Design review of a minibinder against a bacterial phosphoglycerate mutase family protein

The target is a bacterial phosphoglycerate mutase family domain protein, with this sequence: MKNLIIIRHAKAEPATTSLGDIDRPLNDRGKRDALLMGGVLKARGVEPDVIVSSPARRAAETAERIAEAVGYDSNRIAMYDSVYLQEASRLFELIRSLDDVHHRAYLIGHNPHLSELVARLTGEGVGQLPTCGVAAIEFAVDAWAYVMEGSGRLVFLEFPKQHP

The starting design is a 71-residue minibinder: QEFDEDEFEEDIYDFKPVPNGDEYIREGLEAIRAAVEEDPGLRERMRPSLERVRAVIESNPELKELFESLL

Backbone model:
């Protein structure tokens, strides 16, 4: 059994002429939402074996706050350039390449590619993930290489608005 | 925590609708057909994934026909 938790980065500051897209930090709402959603994941008992993140500042900061909440060592977050601005097909291949020692992986990245990835994995149209939205997907396989399009079962969908 | 109207980034960058998964599943089934030709044992190893896909495509006659013709 393999479990993938897809997380869109939390709300970020807008880009400026002096601050490139990759360096945009979380805004105040994004900081609160990342800790909130980390708490939701902790309460569900779905702690990760590995956290994979885009290296973009907003994704890394989201991953760090979620890691803190779920008791994961932030120094162990794996940063992959392929999660930044890459198509869902590239993300799909990344998932199939994960080490089989890991049963539950978090993936923190960007729309529209994360929302497309959820549709690719589950075969279901769940709409666009909001910022800090979380989609948990289960695969009835022993190896990540056996994940295929439509083989994932959507277990839950969580986002900050559900948790006033 | 109240979800206010999404700010500038979400409104602009989320305009593209996320399709249902039917086109992705078609691509996957065709890829599996090619892979099984090179590794016939793959079909059995992927059977749990394929059974999940069968359940998901039950209401799509075109994909159901493709599924049955491959597997």
């Amino acid at each position: 059994m393999k479990n993938l938790i897809i997380i869109r980065h939390a709300k970020a500051e807008p880009a400026t002429t002096s601050l490139g897209d990759i360096d945009r930090p979380l805004n105040d709402r994004g900081k609160r939402d990342a800790l909130l959603m980390g708490g939701v994941l902790k309460a569900r008992g779905v702690e990760p074996d590995v956290i994979v993140s885009s290296p973009a500042r907003r994704a890394a900061e989201t991953a760090e706050r979620i890691a803190e909440a779920v008791g994961y060592d932030s120094n162990r977050i794996a940063m992959y350039d392929s999660v930044y601005l890459q198509e869902a097909s590239r993300l799909f291949e990344l998932i199939r390449s994960l080490d089989d020692v890991h049963h539950r992986a978090y993936l923190i990245g960007h729309n529209p590619h994360l929302s497309e990835l959820v549709a690719r994995l589950t075969g279901e149209g769940v709409g666009q993930l909001p910022t800090c939205g979380v989609a948990a997907i289960e695969f009835a396989v022993d190896a990540w290489a056996y994940v295929m399009e439509g083989s994932g079962r959507l277990v839950f969908l969580e986002f900050p608005k559900q948790h006033p | 925590q109240e979800f206010d109207e999404d700010e500038f980034e979400e409104d602009i960058y989320d305009f593209k609708p996320v399709p249902n998964g039917d086109e992705y599943i078609r691509e996957g089934l065709e890829a599996i057909r090619a892979a099984v030709e090179e590794d016939p044992g793959l079909r059995e190893r992927m059977r749990p994934s394929l059974e999940r896909v069968r359940a998901v495509i039950e209401s799509n006659p075109e994909l159901k026909e493709l599924f049955e013709s491959l597997l």

Every structure and binding outcome here is predicted; none is measured.

Binder helices 2 and 3 gather around target M148, touching it through I32, M46, S49, L50 and V53. From helix 2, Y24 lies against target A119, R120 and E149, and E27 pairs with R120. From helix 3, R45 holds target Y146 and R52 pairs with target E124. Loop residue V18 rests on target S115, while E9 in helix 1 forms a salt bridge with target R24. This design is the first baseline, and mutations always refer to the binder.

1. G21F with R45W is computed to be strongly unfavorable. In the baseline, G21 just brushes target A119 and G123, and R45 packs on and hydrogen-bonds to target Y146. The variant has no reliable pose. A phenyl ring may crowd the space at 21, and tryptophan cannot reproduce arginine's flexible polar reach, but the two effects cannot be separated.

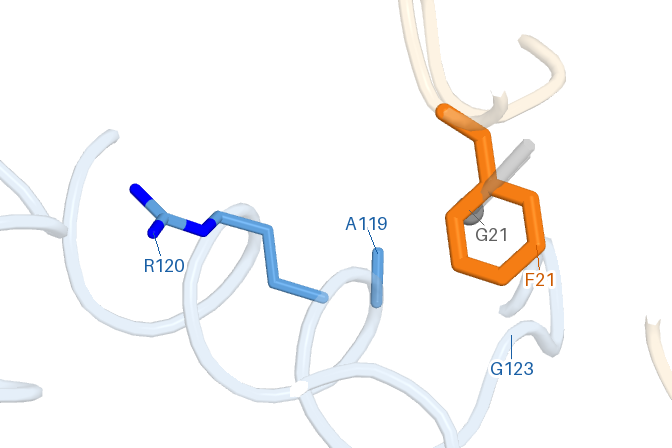
G21F near target A119, R120 and G123, with the old side chain gray, the new one orange and target residues blue. These views use one predicted model apiece and draw its polar contacts as dashes; some don't hold up in repeat predictions, and the text doesn't count them.

2. E9R and D14S are also computed to be highly unfavorable. D14 has no lasting contact, whereas E9 pairs with target R24. Reversing that charge plausibly turns attraction into repulsion, though no dependable pose emerges to confirm it.

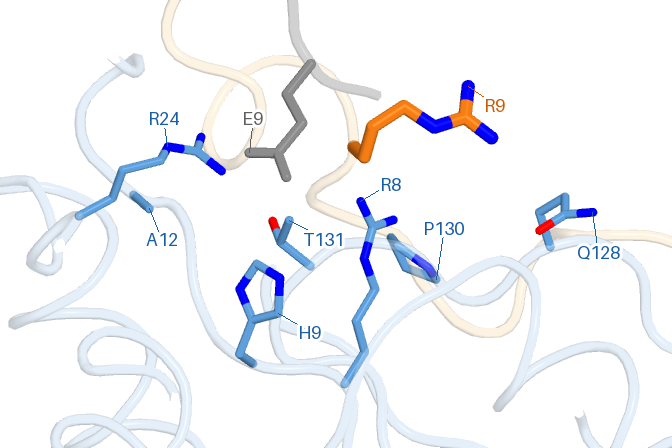
E9R laid onto the earlier pose, near target R8, R24 and T131.

3. The combination D4N, G21E, E27S and V56L is computed to be very unfavorable. Serine gives up E27's salt bridge to target R120, N4 loses a faint touch on target R29, and E21 only grazes target G123 and G125. L56 moves from target G123 to G150 as the binder shifts, and binder I25 and V53 lose packing. The lost charge pair and the added bulk are both plausible causes.

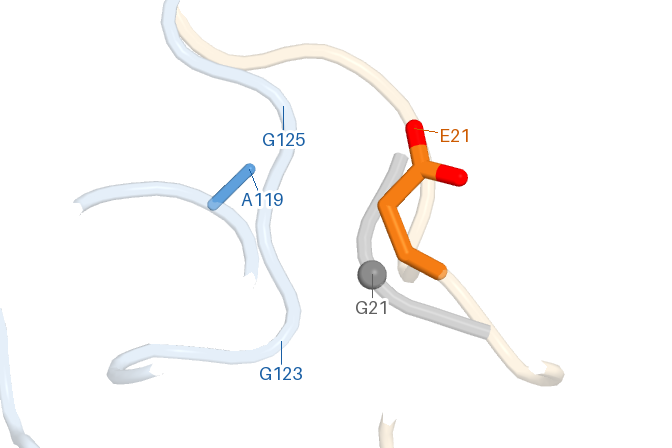
G21E beside target A119, G123 and G125.

4. For E10D with Y24W, the computed effect is sharply unfavorable. E10 only skims target T131, while Y24 covers target A119, R120 and E149. The larger indole may fit that surface less well, but the prediction settles on no clear pose.

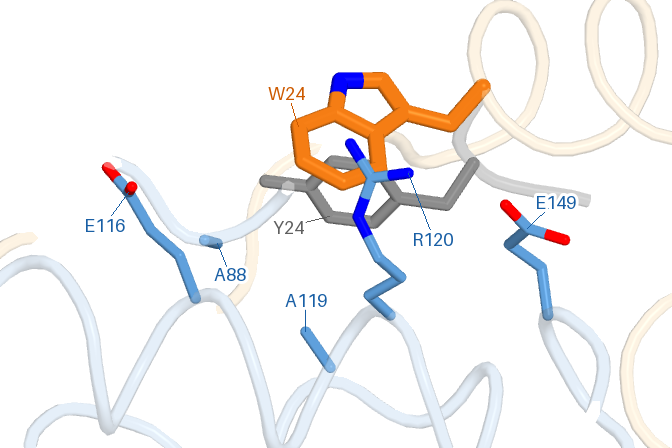
Y24W laid onto the earlier pose, near target A119, R120 and E149.

5. V18I with I32L is computed to be favorable. Isoleucine keeps valine's contact with target S115 and extends to G127 and Q128, while L32 touches target M148 more lightly than I32 does. The extra carbon at 18 probably fills the space better, although neither mutation is tested alone. Both carry forward into the new baseline.

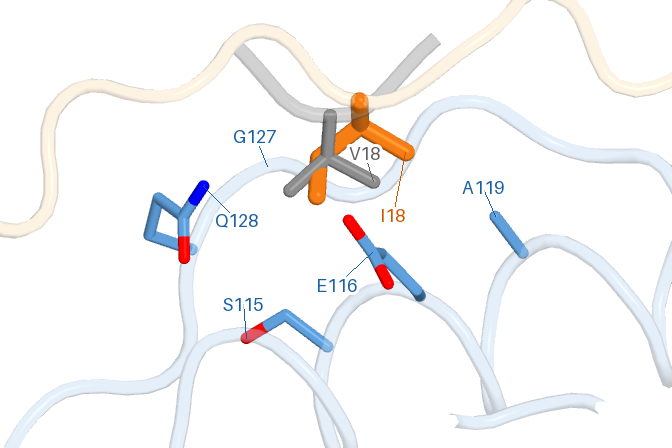
V18I among target S115, G127 and Q128.

6. D14Q and L42F together are computed to be unfavorable. F42 packs on target Y146, which leucine only brushes. Q14 keeps a faint touch on target Q128 but not P112, and the binder shifts so that I18 leaves target S115. The ring's added packing may not repay that displacement or the lost negative charge.

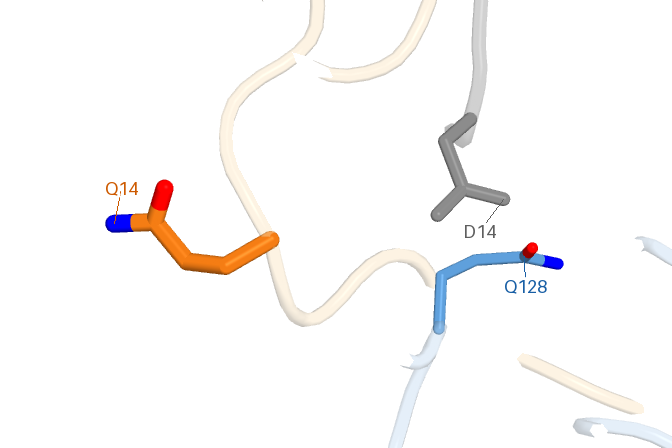
D14Q near target Q128, with the old binder laid onto the new pose.

7. E7P, F8K, Y24L and L42A give a design computed to be strongly unfavorable. P7 packs on target Q128, L129 and P130, and the binder's N-terminus gains hydrogen bonds, while K8 and A42 lose slight contacts. L24 retains only target R120 from tyrosine's broad footprint. In the shifted pose, binder I18 and I25 also lose packing, suggesting that gains at the edge cannot replace the central contacts.

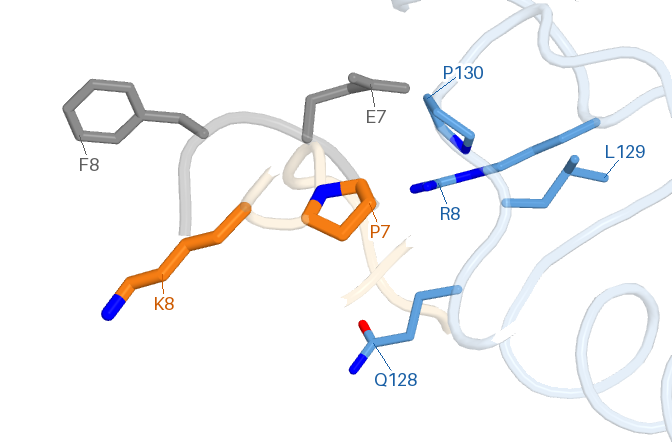
E7P and F8K near target R8, Q128 and P130, with the old binder laid onto the new pose.

8. F8N, L29A, L42A and M46H are computed to be heavily unfavorable. Binder L29 and M46 both pack on target M148 in the baseline, and neither replacement does. The binder adopts a different pose, with H46 against target V141, D142 and Y146. N8 has no stable contact, and A42 grazes target D142. Stripping hydrophobic side chains from around M148 likely removes an anchor.

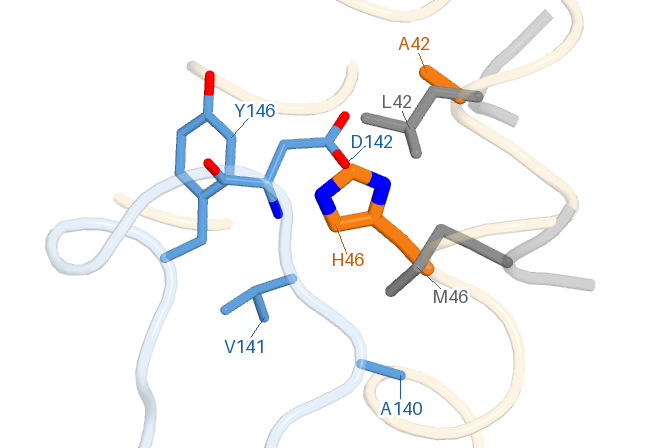
M46H and L42A near target V141, D142 and Y146, with the old binder laid onto the new pose.

9. With E7F, I18V, G28A and V53Y, the design is computed to be very unfavorable. No trustworthy pose remains. E7 is peripheral, and valine at 18 is already accommodated in the starting design. G28 lies near target M148 and E149, and V53 fits against target M148, G150 and S151, so crowding at these two positions is a reasonable guess.

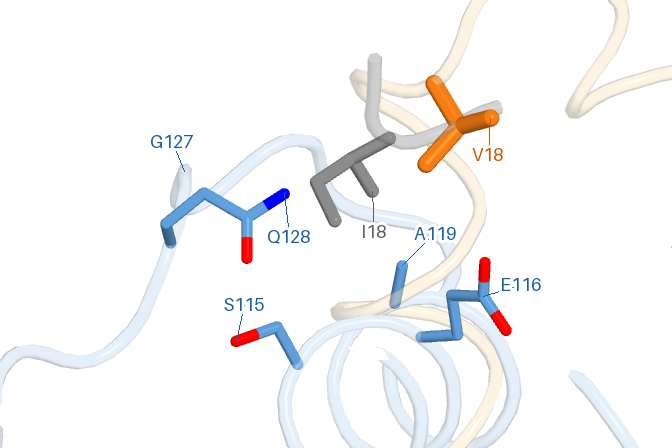
I18V laid onto the earlier pose, near target S115, G127 and Q128.

10. The set E10I, D11V, G21A and Y24W is computed to be strongly unfavorable. I10 trades a salt bridge with target R8 for packing on Q128 and P130. V11 stays out of contact, and A21 touches as lightly as glycine. W24 still packs on target A119 and R120 but exchanges E149 for E116. The pose shifts, and although binder D6 picks up target R8, E27 loses target R120. Tryptophan can therefore fit, perhaps at the expense of its neighbor's salt bridge.

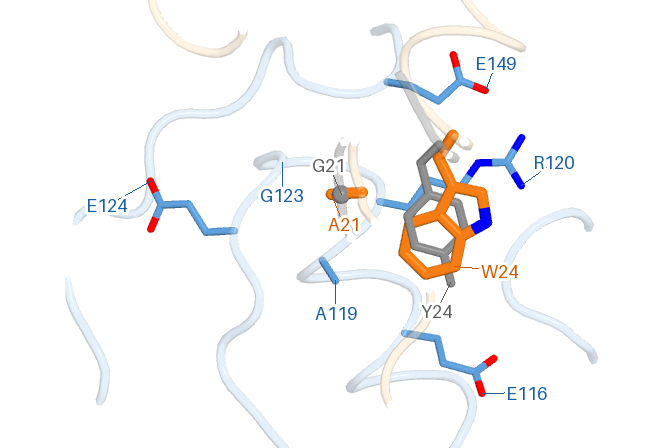
Y24W and G21A near target E116, A119, R120 and G123.

11. I25K with R45F is computed to be severely unfavorable. The prediction yields no reliable pose. Lysine brings a charge to where I25 packs on target G123 and G150, and phenylalanine cannot make R45's hydrogen bond to target Y146. Either could be responsible.

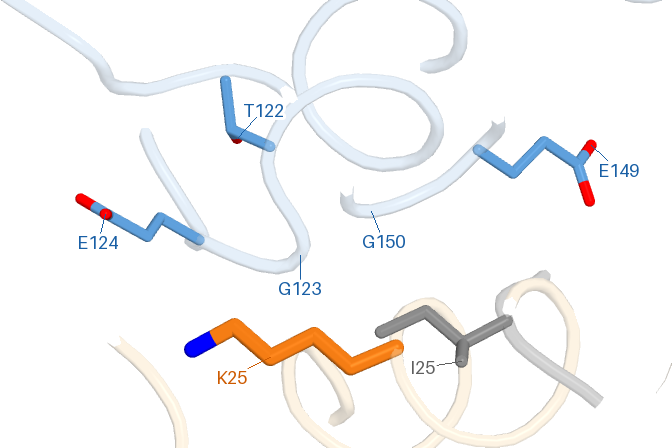
I25K beside target G123, E149 and G150.

12. E7D, F8W, L29Y and L42M are computed to be deeply unfavorable. D7 gains a salt bridge to target K11 and a hydrogen bond to T131, M42 packs on target Y146, and binder Y13 reaches target P112. However, W8 makes no lasting contact and Y29 loses leucine's packing on target M148. As in design 8, losing that contact may outweigh gains elsewhere.

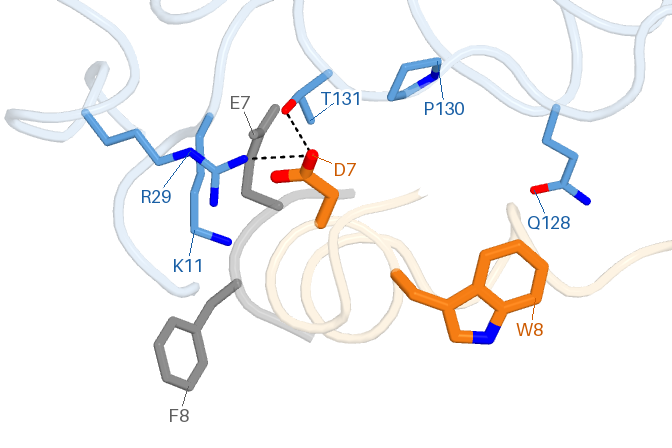
E7D and F8W near target K11, R29 and T131, with the old binder laid onto the new pose.

13. E2Q with E7I is computed to be about neutral. Position 2 stays clear of the target, and position 7 gives up only a passing touch on target K11. These acids appear dispensable, and the baseline is unchanged.

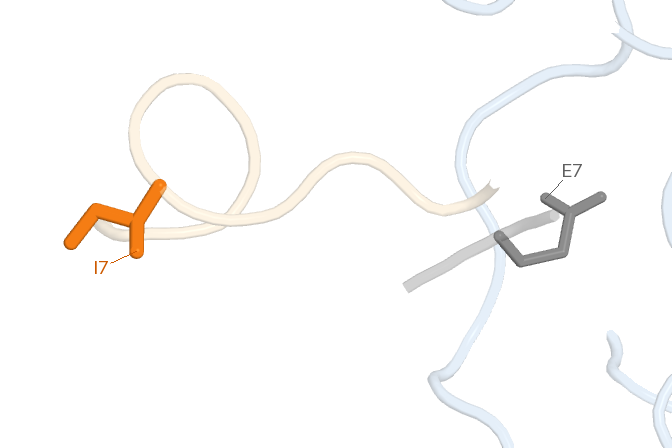
E7I, with the old binder laid onto the new pose and no target residue close enough to draw.

14. E9N, F15Y, N20D and A55E are computed to be favorable. Positions 9, 15 and 20 have no stable contact before or after, E9's original salt bridge being already absent from this baseline. E55 reaches target R153 and forms a salt bridge that alanine cannot. That is the most visible explanation, but the pose also shifts and the other mutations may contribute. All four enter the new baseline.

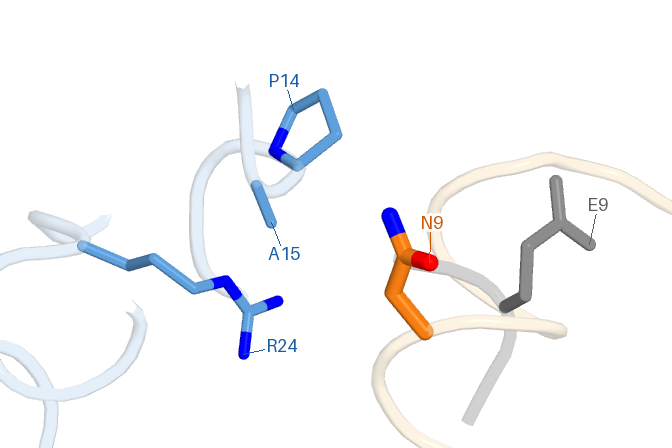
E9N near target P14, A15 and R24.

15. For I18Y, G21A, E55A and V56A, the computed result is unfavorable. Y18 hydrogen-bonds to target S115 and packs on E116 but leaves Q128, which also loses its hydrogen bond to the backbone of binder K16. A21 now packs on target G123, while A56 withdraws from it. A55 gives up target R153, and in the shifted pose binder R52 swaps target E124 for E138. Disrupting this charge network probably contributes.

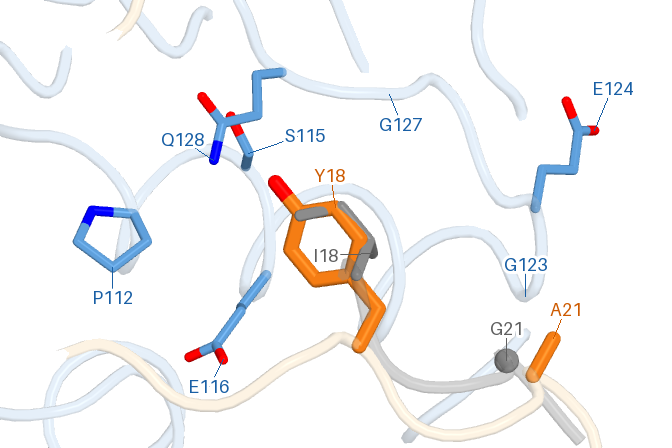
I18Y and G21A near target S115, E116, G123 and Q128.

16. K16L with R45W is computed to be strongly unfavorable. The binder sits in a different pose, where L16 merely grazes target A15 and the backbone hydrogen bond to target Q128 is gone. W45 lets go of target Y146. Leucine could in principle make the same backbone bond, so suspicion falls more on position 45, though it is never mutated alone.

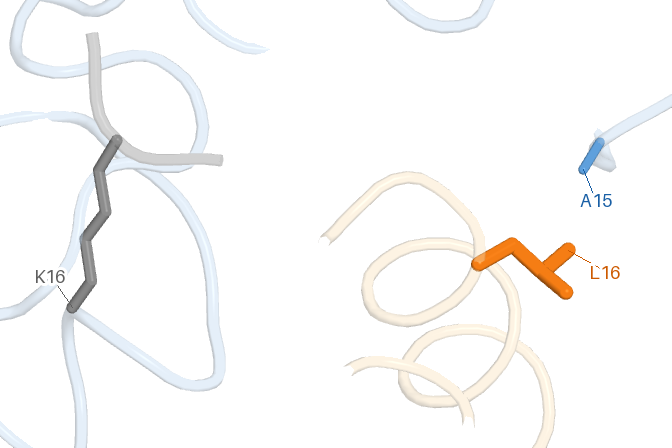
K16L near target A15, with the old binder laid onto the new pose.

The best overall is design 14, which carries E9N, F15Y, V18I, N20D, I32L and A55E. It has a confidently predicted interface and is computed to be far more favorable than the start. Its sequence is: QEFDEDEFNEDIYDYKPIPDGDEYIREGLEALRAAVEEDPGLRERMRPSLERVREVIESNPELKELFESLL

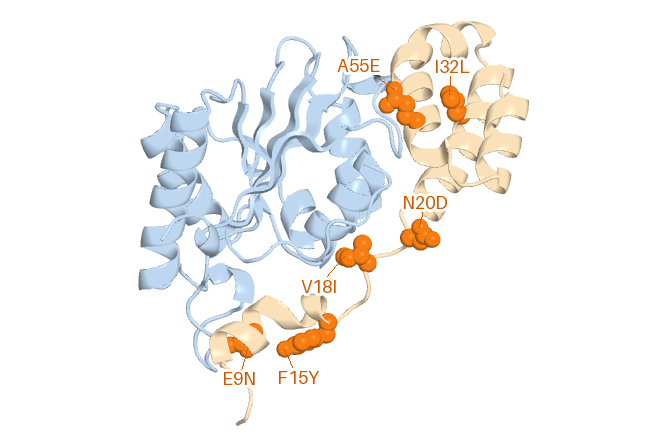
The whole final complex, with the target pale blue, the binder pale orange and side chains that differ from the start as orange spheres.

The predictions favor a binder that surrounds target M148 with aliphatic side chains at 29, 32, 46, 50 and 53, and holds target Y146 through R45 and S49. They favor tyrosine at 24 across target A119 and R120, isoleucine at 18 against target S115, G127 and Q128, and compact residues facing target G123 and G150, namely G21, I25 and V56.

Around this core, the favored design matches the target's charges. Binder E27 pairs with R120, E55 with R153, and R52 with E124. In helix 1, binder E10 meets target R24, while D11 and D14 meet target R8.

The predictions discourage aromatics at 45, small or bulky polar replacements around target M148, extra bulk against the target's glycines, and peripheral contacts gained at the cost of central ones. Because every design combines mutations, each single-position preference remains an inference.